# Design review: a minibinder against a DUF1540 domain-containing protein

The starting design is a 93-residue minibinder that lays its third and fourth helices across a loop-rich face of a DUF1540 domain-containing protein from Eubacteriales.

Target: MPNLSCSVYNCTHNDSKLCNRHTIDVSGGATKENTCCSSFIESSGTSNCSGSGSPETNIACKAHDCTYNEDCSCHADHVDVCSCGSACNCYETECHTYSKR

Starting design: GEYRRALEAILELLSELARRNSYVREVIDEIREALRSSSLEEIQVQLFRAHKKVHRLDEARKEAGALDAEDERLFREIRERMHEVLERIEAAQ

Co-folded model of the target and the binder:
């Protein structure tokens, strides 16, 4: 299971750069910019808690051309999910670890 | 096709924004390329990339303190329309 760091601070699942989901979905492919976390949900401001959760997160990934993708699952040691500032939808997030094989 | 009108509406808004923010020109080129595409997958890739560029430009504008209300309206509308088209493309596949 990858260690997930997520800087999408306005996602309802974000807890101090950790994700409180056991599994997230990454979709897209072809380029790094054409990837996203499909599990993103914009926060209304009250759901994040500091210090809870594990960095180990299961990542179901549809970017089949990523070097870390094996059987629709991510096998990277570390995965970074990011956005430029606050995101309004999942298409504004990105898997920064994506690497085309 | 169905996506042509939506992309043309986005392009008109981008053209209006480009008169105020020259960095938007690169995004205009991507939408024009999407308008020339015959593949839904190519349109999706191009629009997805364009959407992220618009998002980055809007955030950079805010960080620089460029808070003009008309620019804010244009960026918001463009981002919303791009999101709608991306959702339609996703649903069609």
């Amino acid at each position: 299971m990858p260690n997930l760091s997520c800087s999408v601070y306005n996602c309802t699942h974000n807890d101090s750069k950790l994700c409180n989901r056991h599994t997230i979905d990454v979709s897209g492919g072809a380029t790094k910019e054409n990837t996203c976390c499909s599990s993103f949900i914009e926060s209304s401001g009250t759901s994040n808690c500091s210090g809870s959760g594990s960095p180990e997160t299961n990542i179901a990934c549809k970017a089949h051309d990523c070097t870390y993708n094996e059987d629709c699952s991510c096998h990277a040691d570390h995965v970074d999910v990011c956005s430029c500032g606050s995101a309004c939808n999942c298409y504004e997030t990105e898997c920064h670890t994506y690497s085309k094989r | 096709g169905e996506y042509r009108r939506a992309l043309e509406a986005i392009l008109e808004l981008l053209s209006e924004l480009a008169r105020r923010n020259s960095y938007v020109r690169e995004v205009i080129d991507e939408i024009r390329e999407a308008l020339r595409s015959s593949s839904l997958e190519e349109i999706q890739v191009q629009l997805f990339r364009a959407h992220k560029k618009v998002h980055r430009l809007d955030e950079a504008r805010k960080e620089a303190g460029a808070l003009d209300a008309e620019d804010e309206r244009l960026f918001r509308e463009i981002r919303e329309r791009m999101h709608e088209v991306l959702e339609r493309i996703e649903a069609a596949q």

On binder helix 3, K52 hydrogen-bonds to the backbone of target E33, T35 and T93 and forms a salt bridge with target E94, while H55, R56 and E59 gather around target C84. Helix 4 runs along target Y91, and its R79 pairs with target E92. All structures and outcomes here come from a model, so they are plausible predictions that no experiment has checked.

## 1. F48T

Binder F48, on helix 3, rests against target N34, C36 and Y91. With threonine in its place, the modelled interface improves, and F48T is carried forward. T48 trades that packing for a hydrogen bond to target N34, whose amide probably suits a small polar partner.

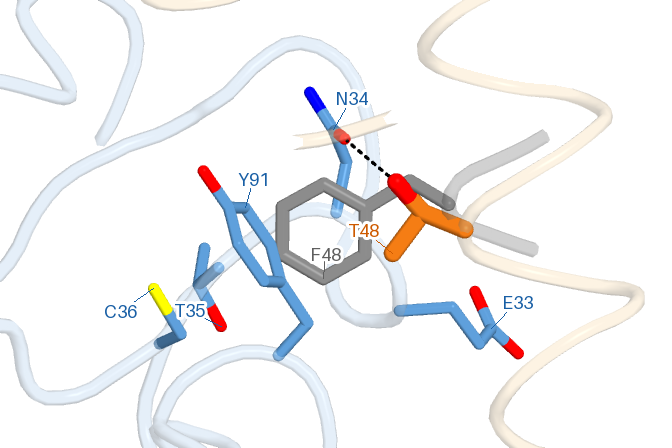
F48T near target E33, N34, T35, C36 and Y91, with the old side chain gray, the new one orange and target residues blue. The close-ups each come from a single predicted structure, whose polar contacts are dashed; the description keeps to bonds found in a majority of the models.

## 2. E59K, H83Q and E90A

Binder E59 on helix 3 lies against target C84 and G85. On helix 4, H83 contacts target N89 and Y91, and E90 grazes that tyrosine. The variant ranks far worse than the best design so far and is dropped. The model cannot place it reliably, and no single substitution can be blamed.

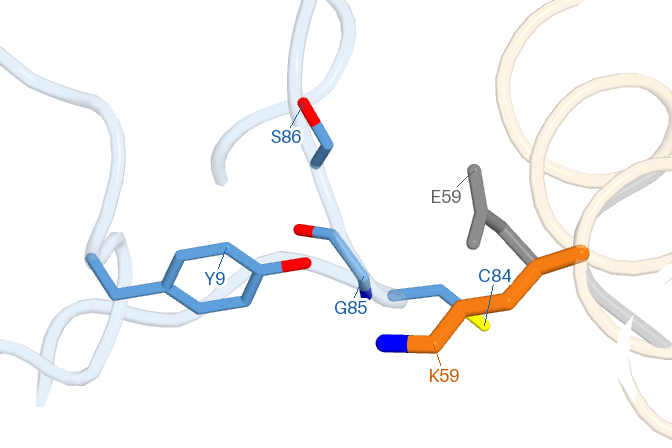
E59K laid onto the earlier design's pose, near target Y9, C84, G85 and S86.

## 3. D29R, T48L and E87H

Binder D29 on helix 2 has no lasting target contact, T48 hydrogen-bonds to target N34, and E87 on helix 4 brushes target Y91. Together the substitutions are predicted to be strongly deleterious, and none is kept. L48 leans on target N34 and Y91 without hydrogen bonding, contacts at the other two positions are unchanged, and binder E90 gains a hydrogen bond to target Y91. Losing the threonine hydroxyl may contribute, but its effect is not isolated.

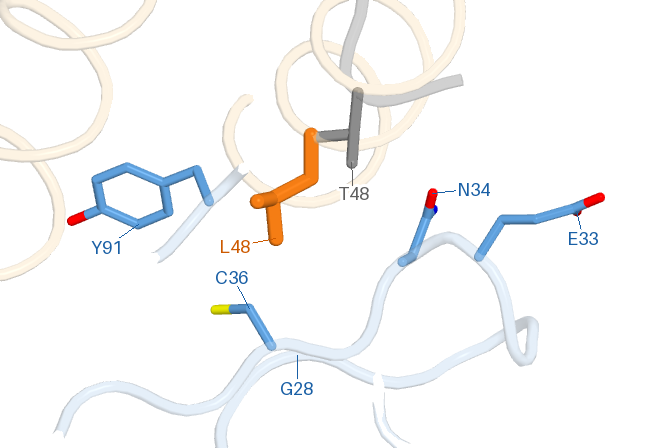
T48L beside target E33, N34, C36 and Y91.

## 4. H55F

Binder H55 on helix 3 hydrogen-bonds to the backbone of target C84 and S86 and touches target E92. Phenylalanine is predicted to be neutral, so histidine stays. The new ring covers target C84, G85, S86 and E92, while binder K52 loses its contact with that glutamate. Broader packing may offset the missing hydrogen bonds.

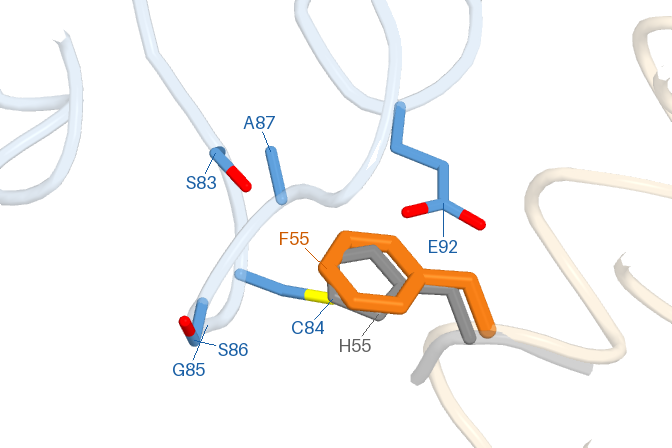
H55F among target C84, G85, S86 and E92.

## 5. R56N

Binder R56 on helix 3 sits against target C84. The modelled interface deteriorates sharply with asparagine, and arginine is retained. No dependable arrangement of the complex emerges, possibly because the shorter, uncharged side chain cannot reach the target.

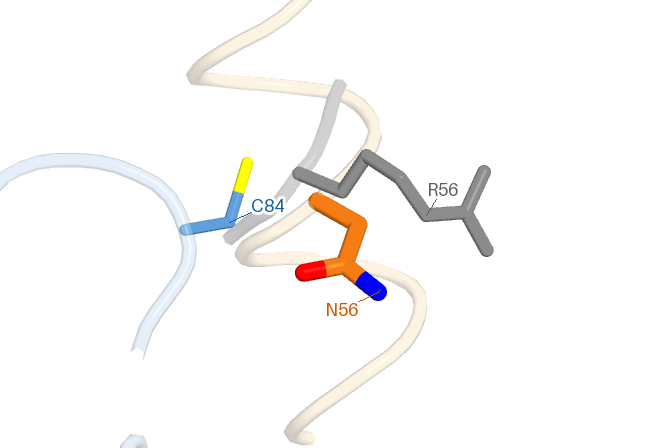
R56N with target C84.

## 6. E59D

This substitution keeps the charge of binder E59 but shortens the side chain that meets target C84 and G85. It ranks far worse and is discarded. The binder's placement becomes uncertain, suggesting that reach matters here and negative charge alone is insufficient.

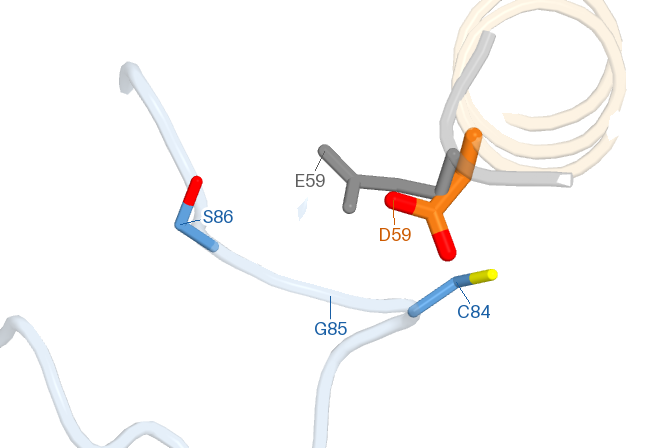
E59D with target C84, G85 and S86.

## 7. H83A

Alanine removes the binder ring that contacts target N89 and Y91. The change is predicted to be beneficial and joins F48T in the best design so far. A83 still touches target N89. Binder R79 gains a hydrogen bond to the target S86 backbone, E90 gains one to target Y91, and T48 settles against target N34, although H55 loses its bond to target C84. A smaller side chain probably lets helix 4 seat more closely.

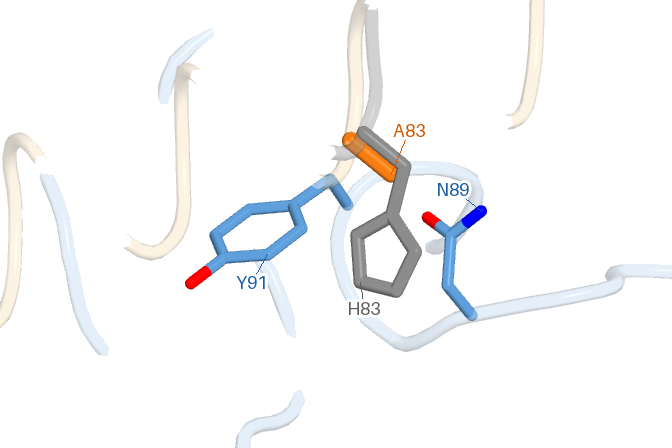
H83A next to target N89 and Y91.

## 8. R49Y

Binder R49 on helix 3 makes only glancing contact with target E33. The tyrosine variant ranks worse, so R49 remains. Y49 finds no consistent partner, binder R56 loses a salt bridge it now makes with target E33, and K52 loses its bond to the target T35 backbone. Positive charge at position 49 may help hold this acidic part of the target in place.

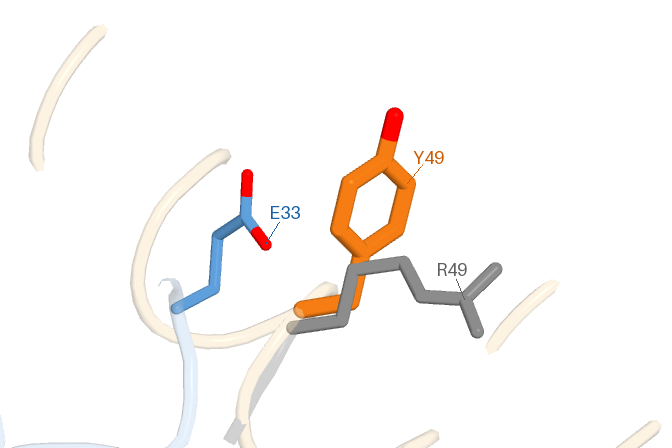
R49Y with target E33.

## 9. A83I

Binder A83, which touches target N89, becomes a branched isoleucine. The prediction is strongly deleterious, and alanine stays. I83 keeps the contact and binder H55 regains its bond to target C84. However, the binder loses T48 packing against target N34, the R56 bridge to target E33 and the R79 bond to target S86. Bulk here appears to shift the whole interface.

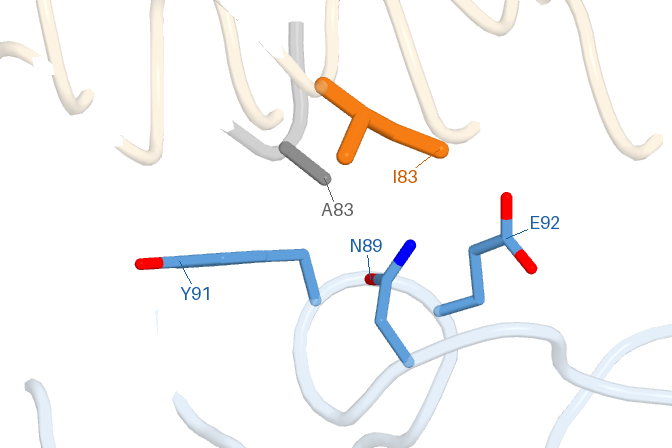
A83I near target N89, Y91 and E92.

## 10. L86F

Binder L86 on helix 4 presses against target Y91. Phenylalanine ranks about the same and is not adopted. F86 meets the same tyrosine, as does binder A83 now, and E59 gains a bond to the target S86 backbone. These gains may be cancelled by losses between binder K52 and target T35, and between binder R56 and target E33.

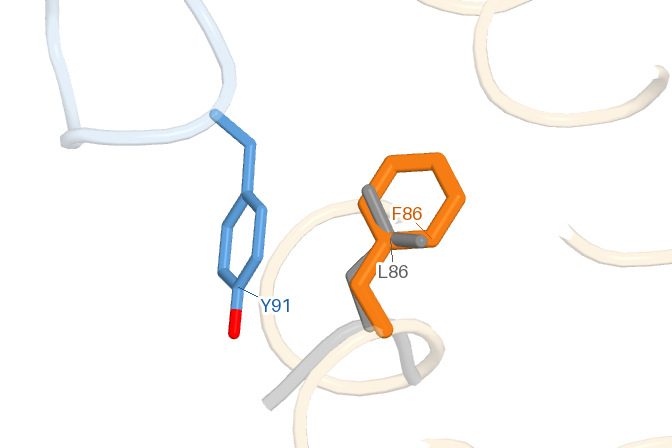
L86F beside target Y91.

## 11. R49K

Lysine preserves the charge of binder R49, which skims target E33. The modelled interface is essentially unchanged, and arginine is kept. K49 makes the same light contact, consistent with either flexible cation serving where tyrosine does not.

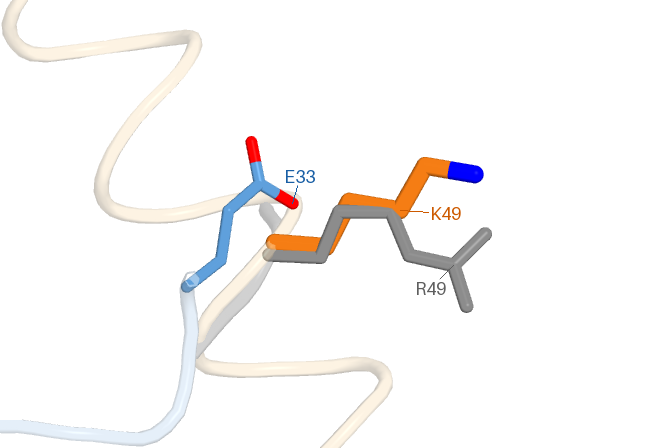
R49K with target E33.

## 12. R56I

In the best design so far, binder R56 both bridges to target E33 and contacts target C84. Isoleucine ranks far worse and is rejected. I56 keeps the cysteine contact but cannot form the salt bridge. Binder T48 now touches target E33, while K52 loses its backbone bonds to target E33 and T35 and its contact with target E92. Taken with R56N, this suggests a need for length, positive charge or both.

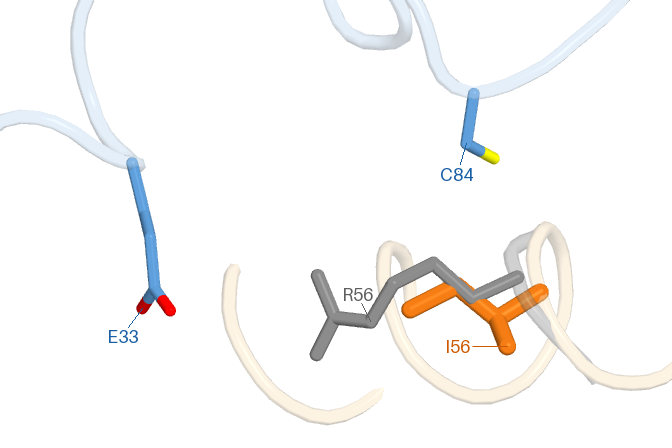
R56I with target E33 and C84.

## 13. H51K, R79K and E87Y

Binder H51 on helix 3 rests on target Y91 and hydrogen-bonds to target E92. R79 pairs with that glutamate and bonds to the target S86 backbone, and E87 lies against target Y91. The modelled interface deteriorates severely, and all three are dropped. The model gives no trustworthy placement. Disturbing both of these partners of target E92 is a plausible cause, though the substitutions cannot be separated.

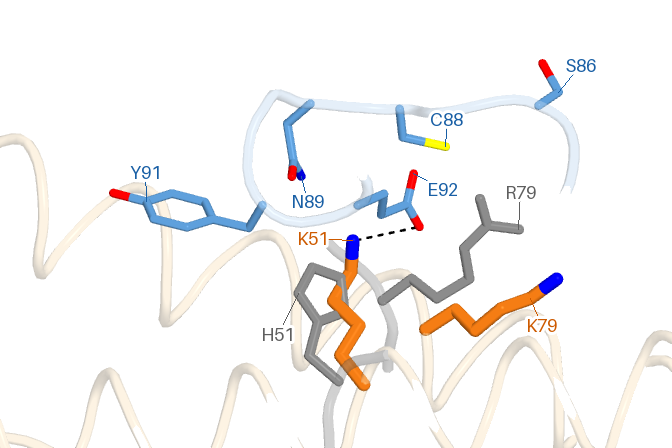
H51K and R79K with target S86, C88, N89, Y91 and E92.

## 14. R79T

Here binder R79, which links target S86 and E92, changes alone. Threonine is predicted to be highly deleterious, so arginine stays. T79 scarcely reaches target N89 and E92. Despite some new contacts elsewhere, binder T48, H51 and K52 lose polar links to target N34, E92 and E94, respectively. The long, charged arginine probably anchors the binder's orientation.

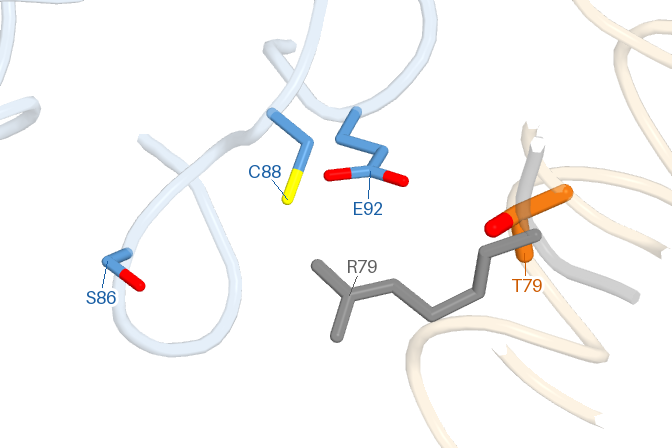
R79T near target S86, C88 and E92.

## 15. N21H, Q44H and V54L

Binder N21 in a loop and V54 on helix 3 make no sustained target contact, while Q44 on helix 3 just reaches target N34. This variant ranks better, and all three substitutions are carried forward. H44 hydrogen-bonds to target N34, whereas H21 and L54 remain off the interface. Binder R49 now rests on target E33, E59 bonds to the target S86 backbone, and R76 bridges to target E42. H44 offers the most direct explanation, but the other two could act through the binder's fold.

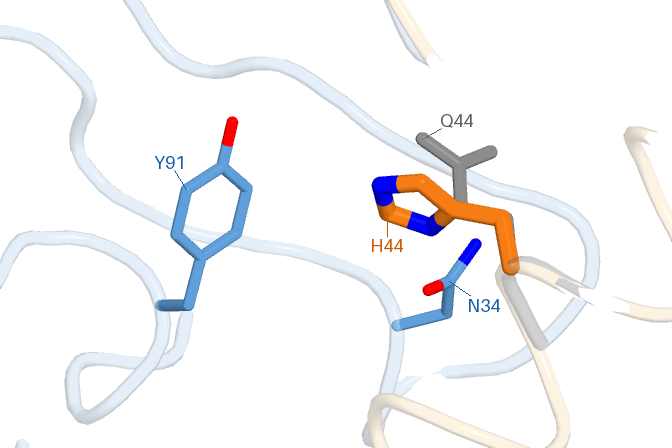
Q44H with target N34 and Y91.

## 16. H51F, E59R and A83N

Binder H51 engages target Y91 and E92, E59 follows the target loop from C84 to S86, and A83 meets target N89 and Y91. The combination ranks far worse and is set aside. With no reliable placement, contacts cannot explain the result. A lost hydrogen bond, a reversed charge and added bulk are all candidates.

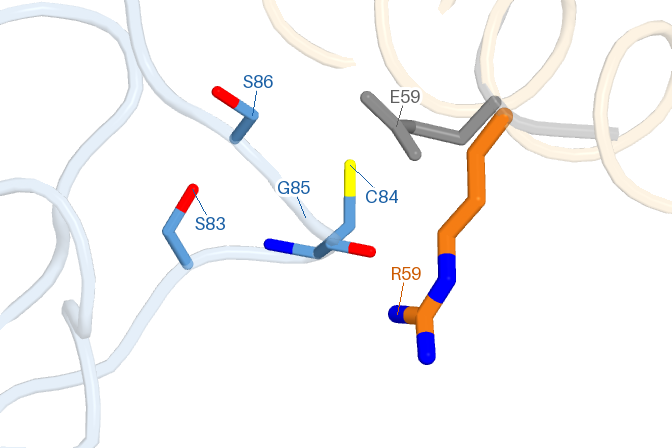
E59R laid onto the earlier design's pose, near target S83, C84, G85 and S86.

## The resulting design and what the target wants

The best design overall is variant 15, which carries N21H, Q44H, F48T, V54L and H83A. It ranks far better than the start, and its interface is predicted with confidence.

Final design: GEYRRALEAILELLSELARRHSYVREVIDEIREALRSSSLEEIHVQLTRAHKKLHRLDEARKEAGALDAEDERLFREIRERMAEVLERIEAAQ

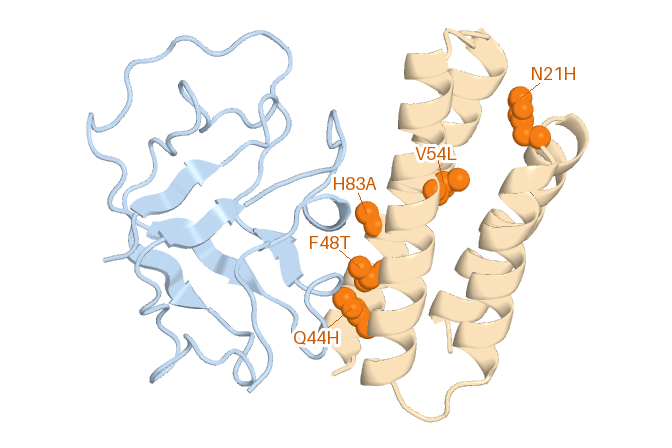
The whole final complex, with the target pale blue, the binder pale orange and side chains that differ from the start as orange spheres.

The predictions favor long, positive binder side chains facing the target's glutamates: R56 at target E33 and R79 at target E92. Binder K52 and R76 form similar bridges but are untested by substitution. Binder H51 also bonds to target E92, and is changed only in combinations that fare poorly.

Elsewhere on the binder, the model prefers a small hydrogen-bonding threonine at 48 facing target N34, perhaps helped by histidine at 44. It also favors full-length glutamate at 59 beside the target C84 loop, and alanine at 83 against target N89. Phenylalanine at 55 or 86 and lysine at 49 are tolerated without gain.

The predictions argue against shortening binder residues 56, 59 or 79, adding bulk at 83, or exchanging the positive charge at 49 for tyrosine.